# Fitting a helical minibinder to a receiver domain

How can a small helical protein cover exposed hydrophobic side chains while accommodating the charges around them? This site posed that problem: leucine, methionine and alanine lay among arginines and acidic residues, beside loops with polar backbone groups. The target was a response regulator receiver domain-containing protein from *Chitinasiproducens palmae*, possibly just one domain of it.

Target sequence: MDSYPNLQDVTLLIVEDDDSTRDALGAVFETAGMQPLFASDAEDGILLAESASPDAVICDIGLPGMDGYYFVQRLRDHELRNGLMPSVAIALTGAVSDVARLRSMAEGFDHFVEKPVRPEDLLGLLSHGLRKRRAG

Starting minibinder, 83 residues: MDILEVIYDKVKDKIKDFLEFVKDDELKEKIKEFIKPLKEQFKKGKEELEDGKLSPDGELGLLNFFRKNLRKIFKIVEKHLER

Computed backbone of the complex, before any changes:
């Protein structure tokens, strides 16, 4: 696993309804030195995003009830209203299609990743996106 | 740090991804027609921000304009993929 020093102390919000997936992702990102926050649905995710203003978000599109598209729209509205730099937002899904990838980009996500994900792919995407975010 | 420029850069990157995915030249030209008005609105919004004339509601309106245009592009590409 490559070292990503720009991820140290980064606040990461993980919105995922599956406990095992949420715990596994959290463990990887804690090992990388990040500060993960957890939500099991879009509404709790929005409340956490509004209170903590995370640097990065990983969100399952297929959340029960309000989906990940609803979440990311509210995230982007919150960030703009408060003069915050846009967080790095990664969409996760077990269902893959070009349509879903393109839709995720149009709705506000920066990246779309198929589950099961490789940890190095997520770390790389986060590191790259956060480096660009800091460069302004 | 210029938040509007970061948002616009992200919008440009997303349009570039749509263009790379599409292989039909006529469809590519249709998608490219969205670039000019997006660039014009970005320049206008940036001038208003620098002049202190861009309110939080105005910034949100610009984000919604970008989002609306990205959704239009997605719908165009979606119809192409369904054929």
């Amino acid at each position: 696993m490559d070292s990503y020093p720009n991820l140290q102390d980064v606040t990461l919000l993980i919105v995922e309804d599956d406990d095992s997936t949420r715990d596994a992702l959290g463990a990887v990102f804690e090992t990388a030195g990040m500060q993960p926050l957890f939500a099991s649905d879009a509404e709790d995710g929005i409340l956490l995003a509004e209170s903590a203003s995370p640097d990065a978000v990983i969100c399952d599109i297929g959340l029960p009830g309000m989906d990940g598209y609803y979440f990311v729209q509210r995230l982007r509205d919150h960030e703009l209203r408060n003069g915050l730099m846009p967080s790095v937002a990664i969409a996760l899904t077990g269902a893959v299609s070009d349509v879903a990838r393109l839709r995720s980009m149009a709705e506000g996500f920066d990246h779309f990743v198929e589950k099961p994900v490789r940890p190095e792919d997520l770390l790389g995407l986060l590191s790259h996106g956060l480096r660009k975010r800091r460069a302004g | 740090m210029d938040i509007l420029e970061v948002i616009y850069d992200k919008v440009k990157d997303k349009i570039k991804d749509f263009l790379e995915f599409v292989k039909d030249d006529e469809l590519k030209e249709k998608i490219k027609e969205f670039i000019k008005p997006l660039k014009e609105q970005f320049k206008k919004g940036k001038e208003e921000l620098e002049d202190g004339k861009l309110s939080p509601d105005g910034e949100l309106g610009l984000l919604n304009f970008f989002r609306k245009n990205l959704r239009k592009i997605f719908k165009i590409v979606e119809k192409h993929l369904e054929r």

Every structure and outcome here was computed, and none came from a binding experiment. Changes were always made to the binder, each time starting from the best design so far.

## Design 1

We began in helix 3 with R to T at position 71, where arginine had formed a salt bridge with target E107. The result was a far poorer predicted binder than the start, and it could not be placed reliably on the target. Losing the charge pair may have mattered, as may putting a beta-branched side chain into a helix.

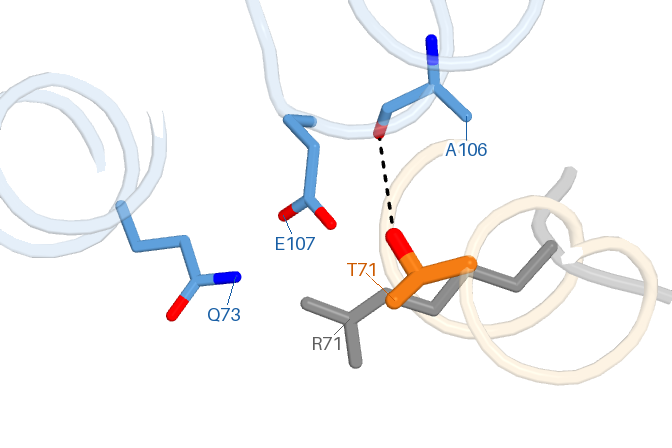
R to T at position 71, with the old side chain gray, the new one orange, and target Q73, A106 and E107 blue. Each close-up shows one of several predicted models, with close polar atoms joined by dashes; some don't hold up in repeat predictions, and the text doesn't count them.

## Design 2

Next came L to A at position 60 and F to Y at position 74, both in helix 3. Leucine had touched target L80, and phenylalanine had covered target V99, L102, R103 and A106. This was a much poorer predicted binder, with no dependable placement. Lost packing or a hydroxyl on a largely nonpolar patch could have been responsible.

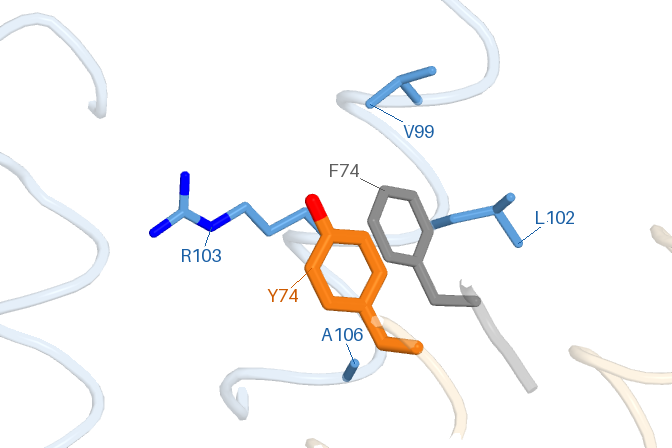
F to Y at position 74, beside target V99, L102, R103 and A106.

## Design 3

F to A at position 18, in helix 1, accompanied R to V at position 71. The old residues had met target L102 and E107, respectively. A far poorer predicted binder emerged, its position uncertain. Removing either the ring or the charge might have sufficed.

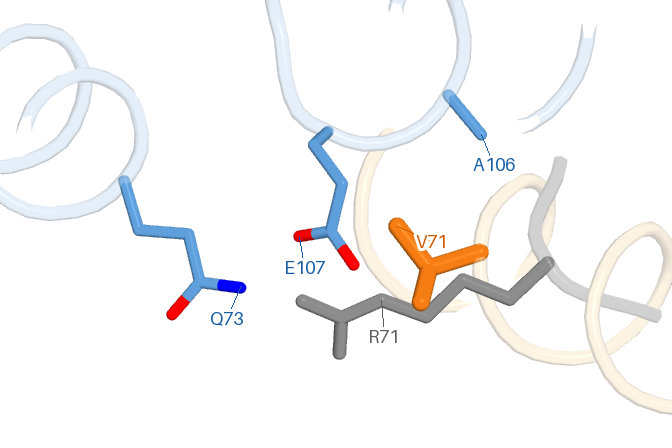
R to V at position 71, near target Q73, A106 and E107.

## Design 4

Here K to A at position 14 joined R to Q at position 71, the partner of target E107. From helix 1, the lysine had hydrogen-bonded to the backbone of target M105 and F109. The pair made a much poorer predicted binder, with no clear docking arrangement. Alanine's side chain cannot donate those bonds, though the loss of arginine offered a second explanation.

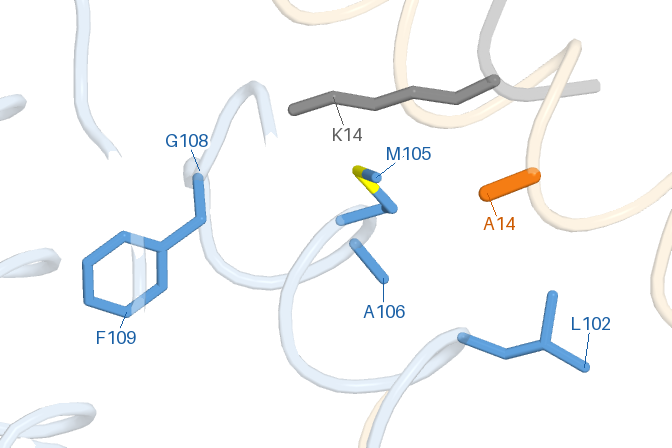
K to A at position 14, near target M105, G108 and F109.

## Design 5

The only change was M to K at position 1, where methionine had made no consistent target contact. This gave a better predicted binder, and the lysine was carried forward. It rested against target G136. Binder F18 and F21 also reached target A106 and R101, respectively, while binder D13 lost its salt bridge to target K132. The gain may have reflected a small resettling of the whole interface.

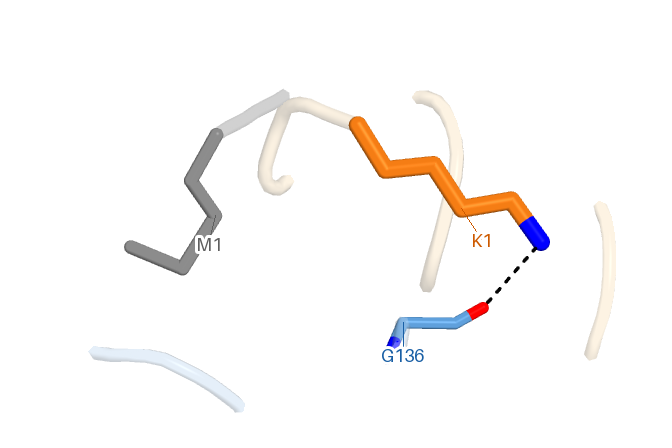
M to K at position 1, by target G136, with the old binder laid onto the new pose.

## Design 6

L to F at position 70 came with R to V at position 71. Leucine had lain against target A106, and arginine beside target E107. The design was a far poorer predicted binder and lacked a trustworthy pose. The ring may have crowded the surface, or valine, beta-branched like threonine, may have suited the helix badly.

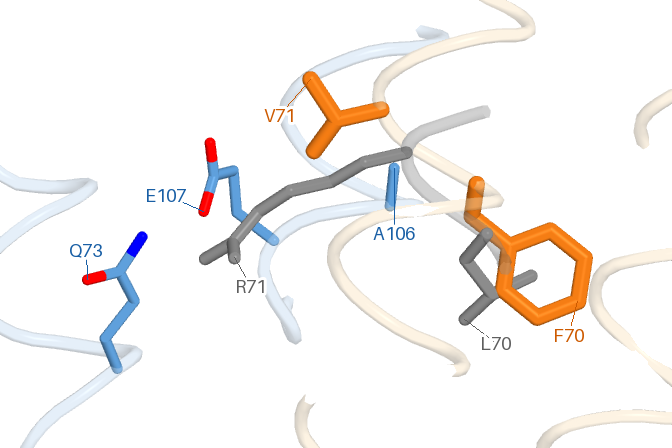
L to F at position 70 and R to V at position 71, near target A106 and E107.

## Design 7

This design combined F to M at position 18, N to A at position 64 and R to H at position 67. Phenylalanine had covered target L102 and A106; asparagine had grazed target D77, with which arginine paired. It was a poorer predicted binder. Methionine kept both contacts, but the other two new residues made no steady ones, and binder R71 lost its bridge to target E107. The missing salt bridges seemed the likeliest cause.

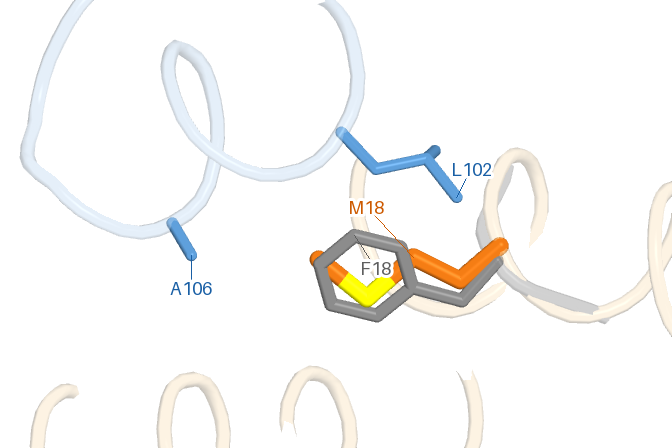
F to M at position 18, beside target L102 and A106.

## Design 8

K to S at position 14 replaced the donor to the target backbone, and E to A at position 59 replaced a helix 3 contact with target L80. Together they gave a much poorer predicted binder, with no convincing placement. Serine was probably too short to make lysine's bonds, although its effect was not isolated.

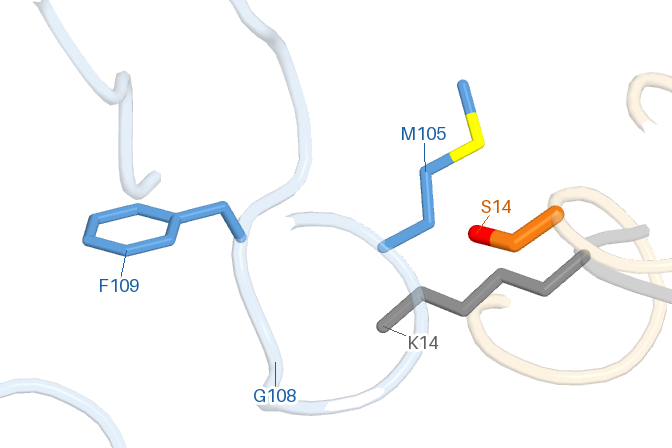
K to S at position 14, near target M105, G108 and F109.

## Design 9

Helix 1 received V to A at position 6, K to S at position 14 and F to M at position 18. On the target, valine had touched M85 and P86, lysine M105 and F109, and phenylalanine L102 and A106. The outcome was a far poorer predicted binder. Alanine held no steady contact, serine touched target A106 without the backbone bonds, and methionine kept only target L102. Shortening the side chains probably loosened this helix's hold.

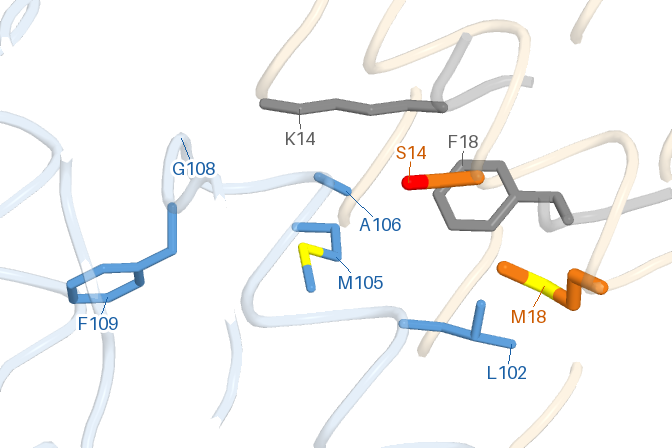
K to S at position 14 and F to M at position 18, near target L102, M105, A106 and F109.

## Design 10

The changes were K to T at position 1, I to V at position 7 and F to M at position 18. Lysine had touched target G136, isoleucine had skimmed target L80 and P86, and phenylalanine had covered target L102 and A106. This was a better predicted binder, so all three stayed. Those contacts persisted, and threonine added a hydrogen bond to the backbone of target A135. That bond may have helped, as may added packing from binder R67 and F74, but no single change could take the credit.

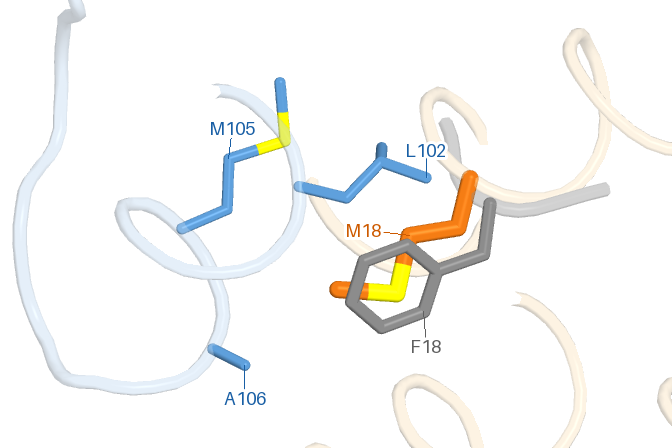
F to M at position 18, beside target L102, M105 and A106.

## Design 11

K to R at position 10 came with K to Y at position 14 and E to L at position 78. The first lysine had paired with target D110, the second had bonded to target backbone, and glutamate had brushed target V99. A far poorer predicted binder resulted. Arginine kept the salt bridge and leucine stayed peripheral. Tyrosine lay across target L102, M105 and A106 without the backbone bonds, suggesting that packing could not replace them.

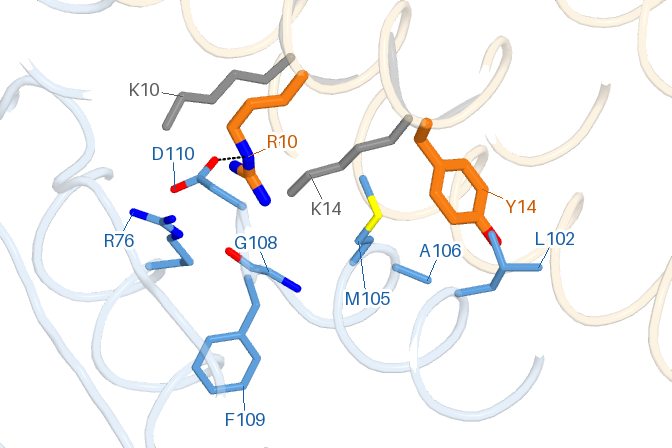
K to R at position 10 and K to Y at position 14, near target R76, M105, F109 and D110.

## Design 12

Next were D to R at position 17, L to D at position 60 and N to D at position 64. Aspartate had touched target M105, leucine target L80 and R81, and asparagine, faintly, target L80. The combination was a poorer predicted binder, even though binder R17 bonded to the backbone of target D110 and binder D60 paired with target R81. Lost leucine packing, or repulsion between binder D64 and target D77, may have outweighed those gains.

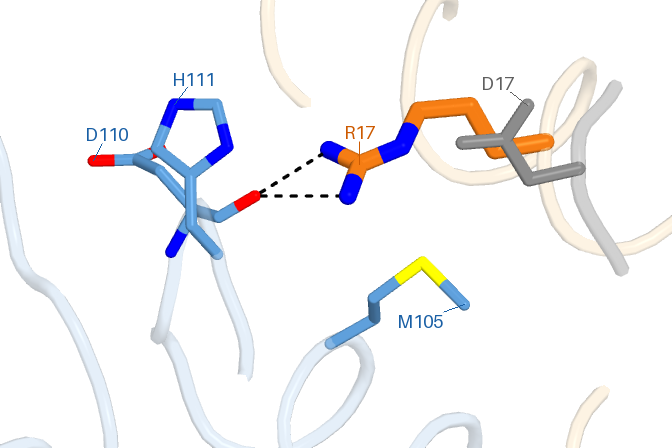
D to R at position 17, near target M105, D110 and H111.

## Design 13

D to Q at position 13 accompanied R to F at position 71. Aspartate had no steady partner, and arginine by now only grazed target A106 and E107. The design was a comparable predicted binder and was not kept. Glutamine stayed free, while phenylalanine leaned on target A106. In this background, position 71 apparently did not need a charge.

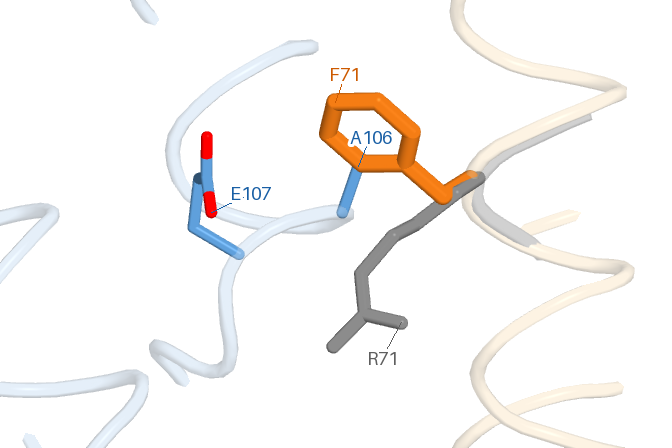
R to F at position 71, beside target A106 and E107.

## Design 14

This design carried D to N at position 17, M to E at position 18 and L to D at position 70. Between them, the old residues had covered target L102, M105 and A106. It was a much poorer predicted binder that found no reliable pose. Stripping water from carboxylates against a nonpolar patch was probably too costly.

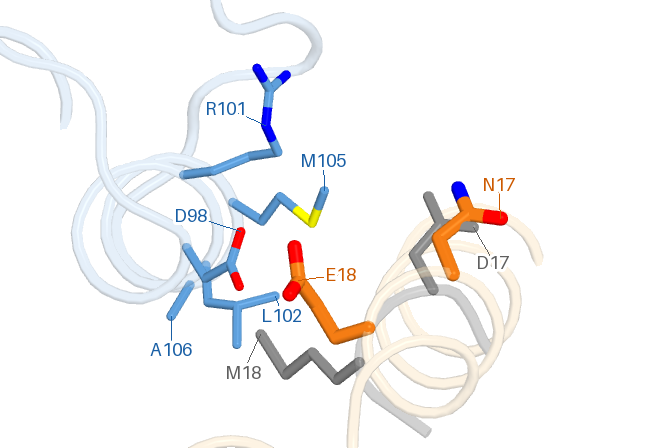
D to N at position 17 and M to E at position 18, laid onto the earlier design's pose near target R101, L102 and M105.

## Design 15

T to K at position 1 joined R to E at position 67. Threonine had engaged target A135 and G136, and arginine target D77 and L80. The pair yielded a poorer predicted binder. Lysine added a bond to the backbone of target K132, but glutamate lost arginine's contacts. Reversing the charge beside target D77 was the likely penalty.

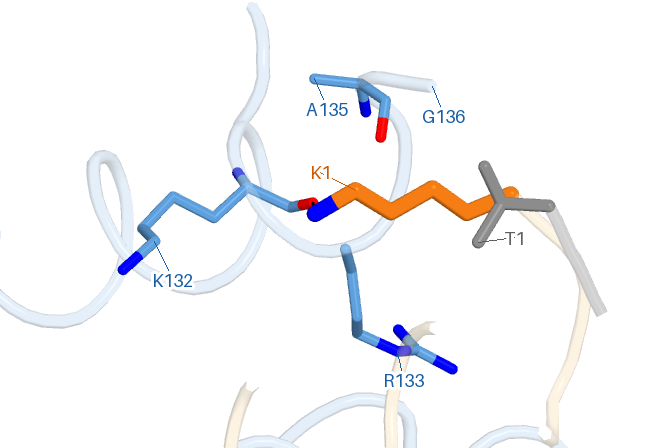
T to K at position 1, near target K132, R133, A135 and G136.

## Design 16

T to K at position 1 now came with K to R at position 10. Threonine had bonded to target A135, and the old lysine had paired with target D110. This made a better predicted binder, and both changes were kept. Binder K1 bonded to the backbone of target K132, and binder K14 gained a bridge to target D110. Though still near the like charge of target R76, arginine retained the salt bridge and added backbone bonds to target P86 and S87. Its branched guanidinium group plausibly helped by serving several acceptors at once, but neither change was tested alone.

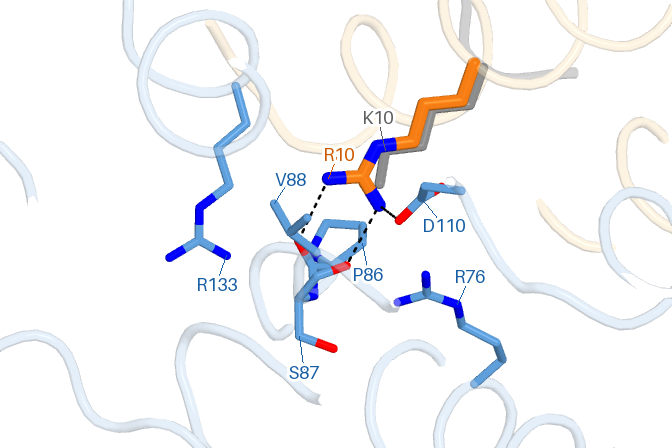
K to R at position 10, near target R76, P86, S87 and D110.

## Design 17

The single change was R to K at position 71, where arginine had lightly touched target Q73, A106 and E107. As a predicted binder it was about level with the best design so far, so arginine stayed. Lysine merely brushed target A106 and E107, consistent with a now peripheral role.

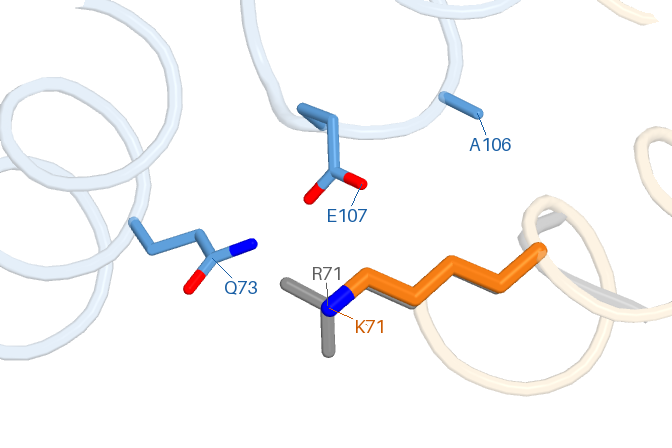
R to K at position 71, near target Q73, A106 and E107.

## Design 18

R to K at position 71 returned with E to M at position 78. Arginine had skirted target Q73, A106 and E107, and glutamate target V99. The result was a similar predicted binder, and neither change was adopted. Lysine stayed marginal, while methionine settled against target V99, a contact perhaps too near the edge to matter.

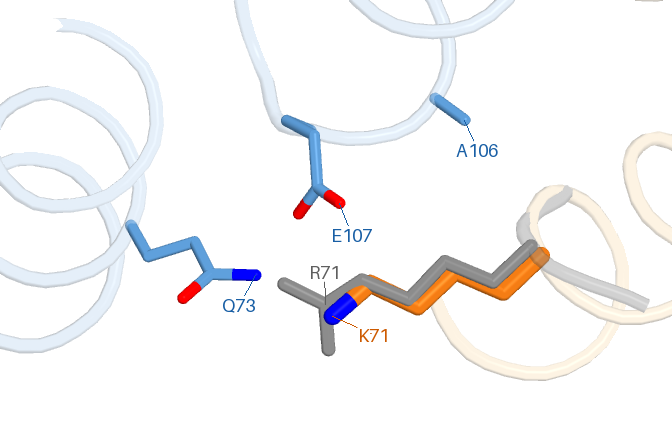
R to K at position 71, beside target Q73, A106 and E107.

## What this target wanted

The best overall was design 16, a far better predicted binder than the start, with a confidently modelled interface. It differed by M to K at position 1, I to V at position 7, K to R at position 10 and F to M at position 18.

Final sequence: KDILEVVYDRVKDKIKDMLEFVKDDELKEKIKEFIKPLKEQFKKGKEELEDGKLSPDGELGLLNFFRKNLRKIFKIVEKHLER

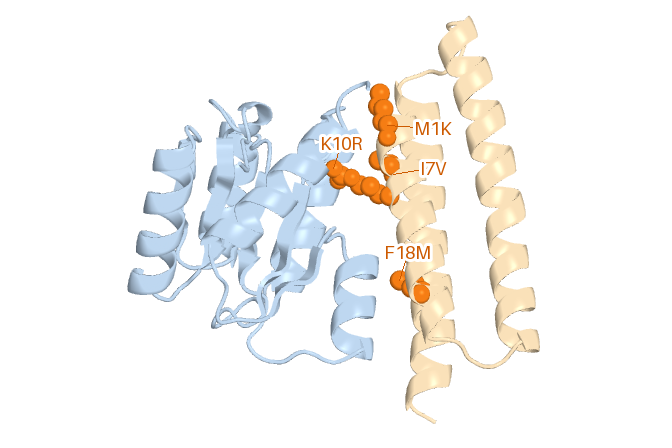
The final complex, with the target pale blue, the binder pale orange and side chains that differ from the start as orange spheres.

The predictions favored long, positively charged hydrogen-bond donors. Binder R10 and K14 reached both target backbone and target D110, binder R67 paired with target D77, and binder K1 held the target's C-terminal end.

They also favored nonpolar cover: binder I3 and V6 on the target loop around M85, binder L60 and L63 on target L80, and binder M18, L70 and F74 over the patch formed by target L102 and A106.

The warnings came mostly from combined changes. The predictions argued against replacing binder K14 or R67, shrinking the nonpolar contacts, enlarging binder L70 or F74, and placing acids against the hydrophobic patches or near target D77. Binder position 71 tolerated lysine or phenylalanine in later designs, but every earlier design with threonine, valine or glutamine there was a far poorer predicted binder.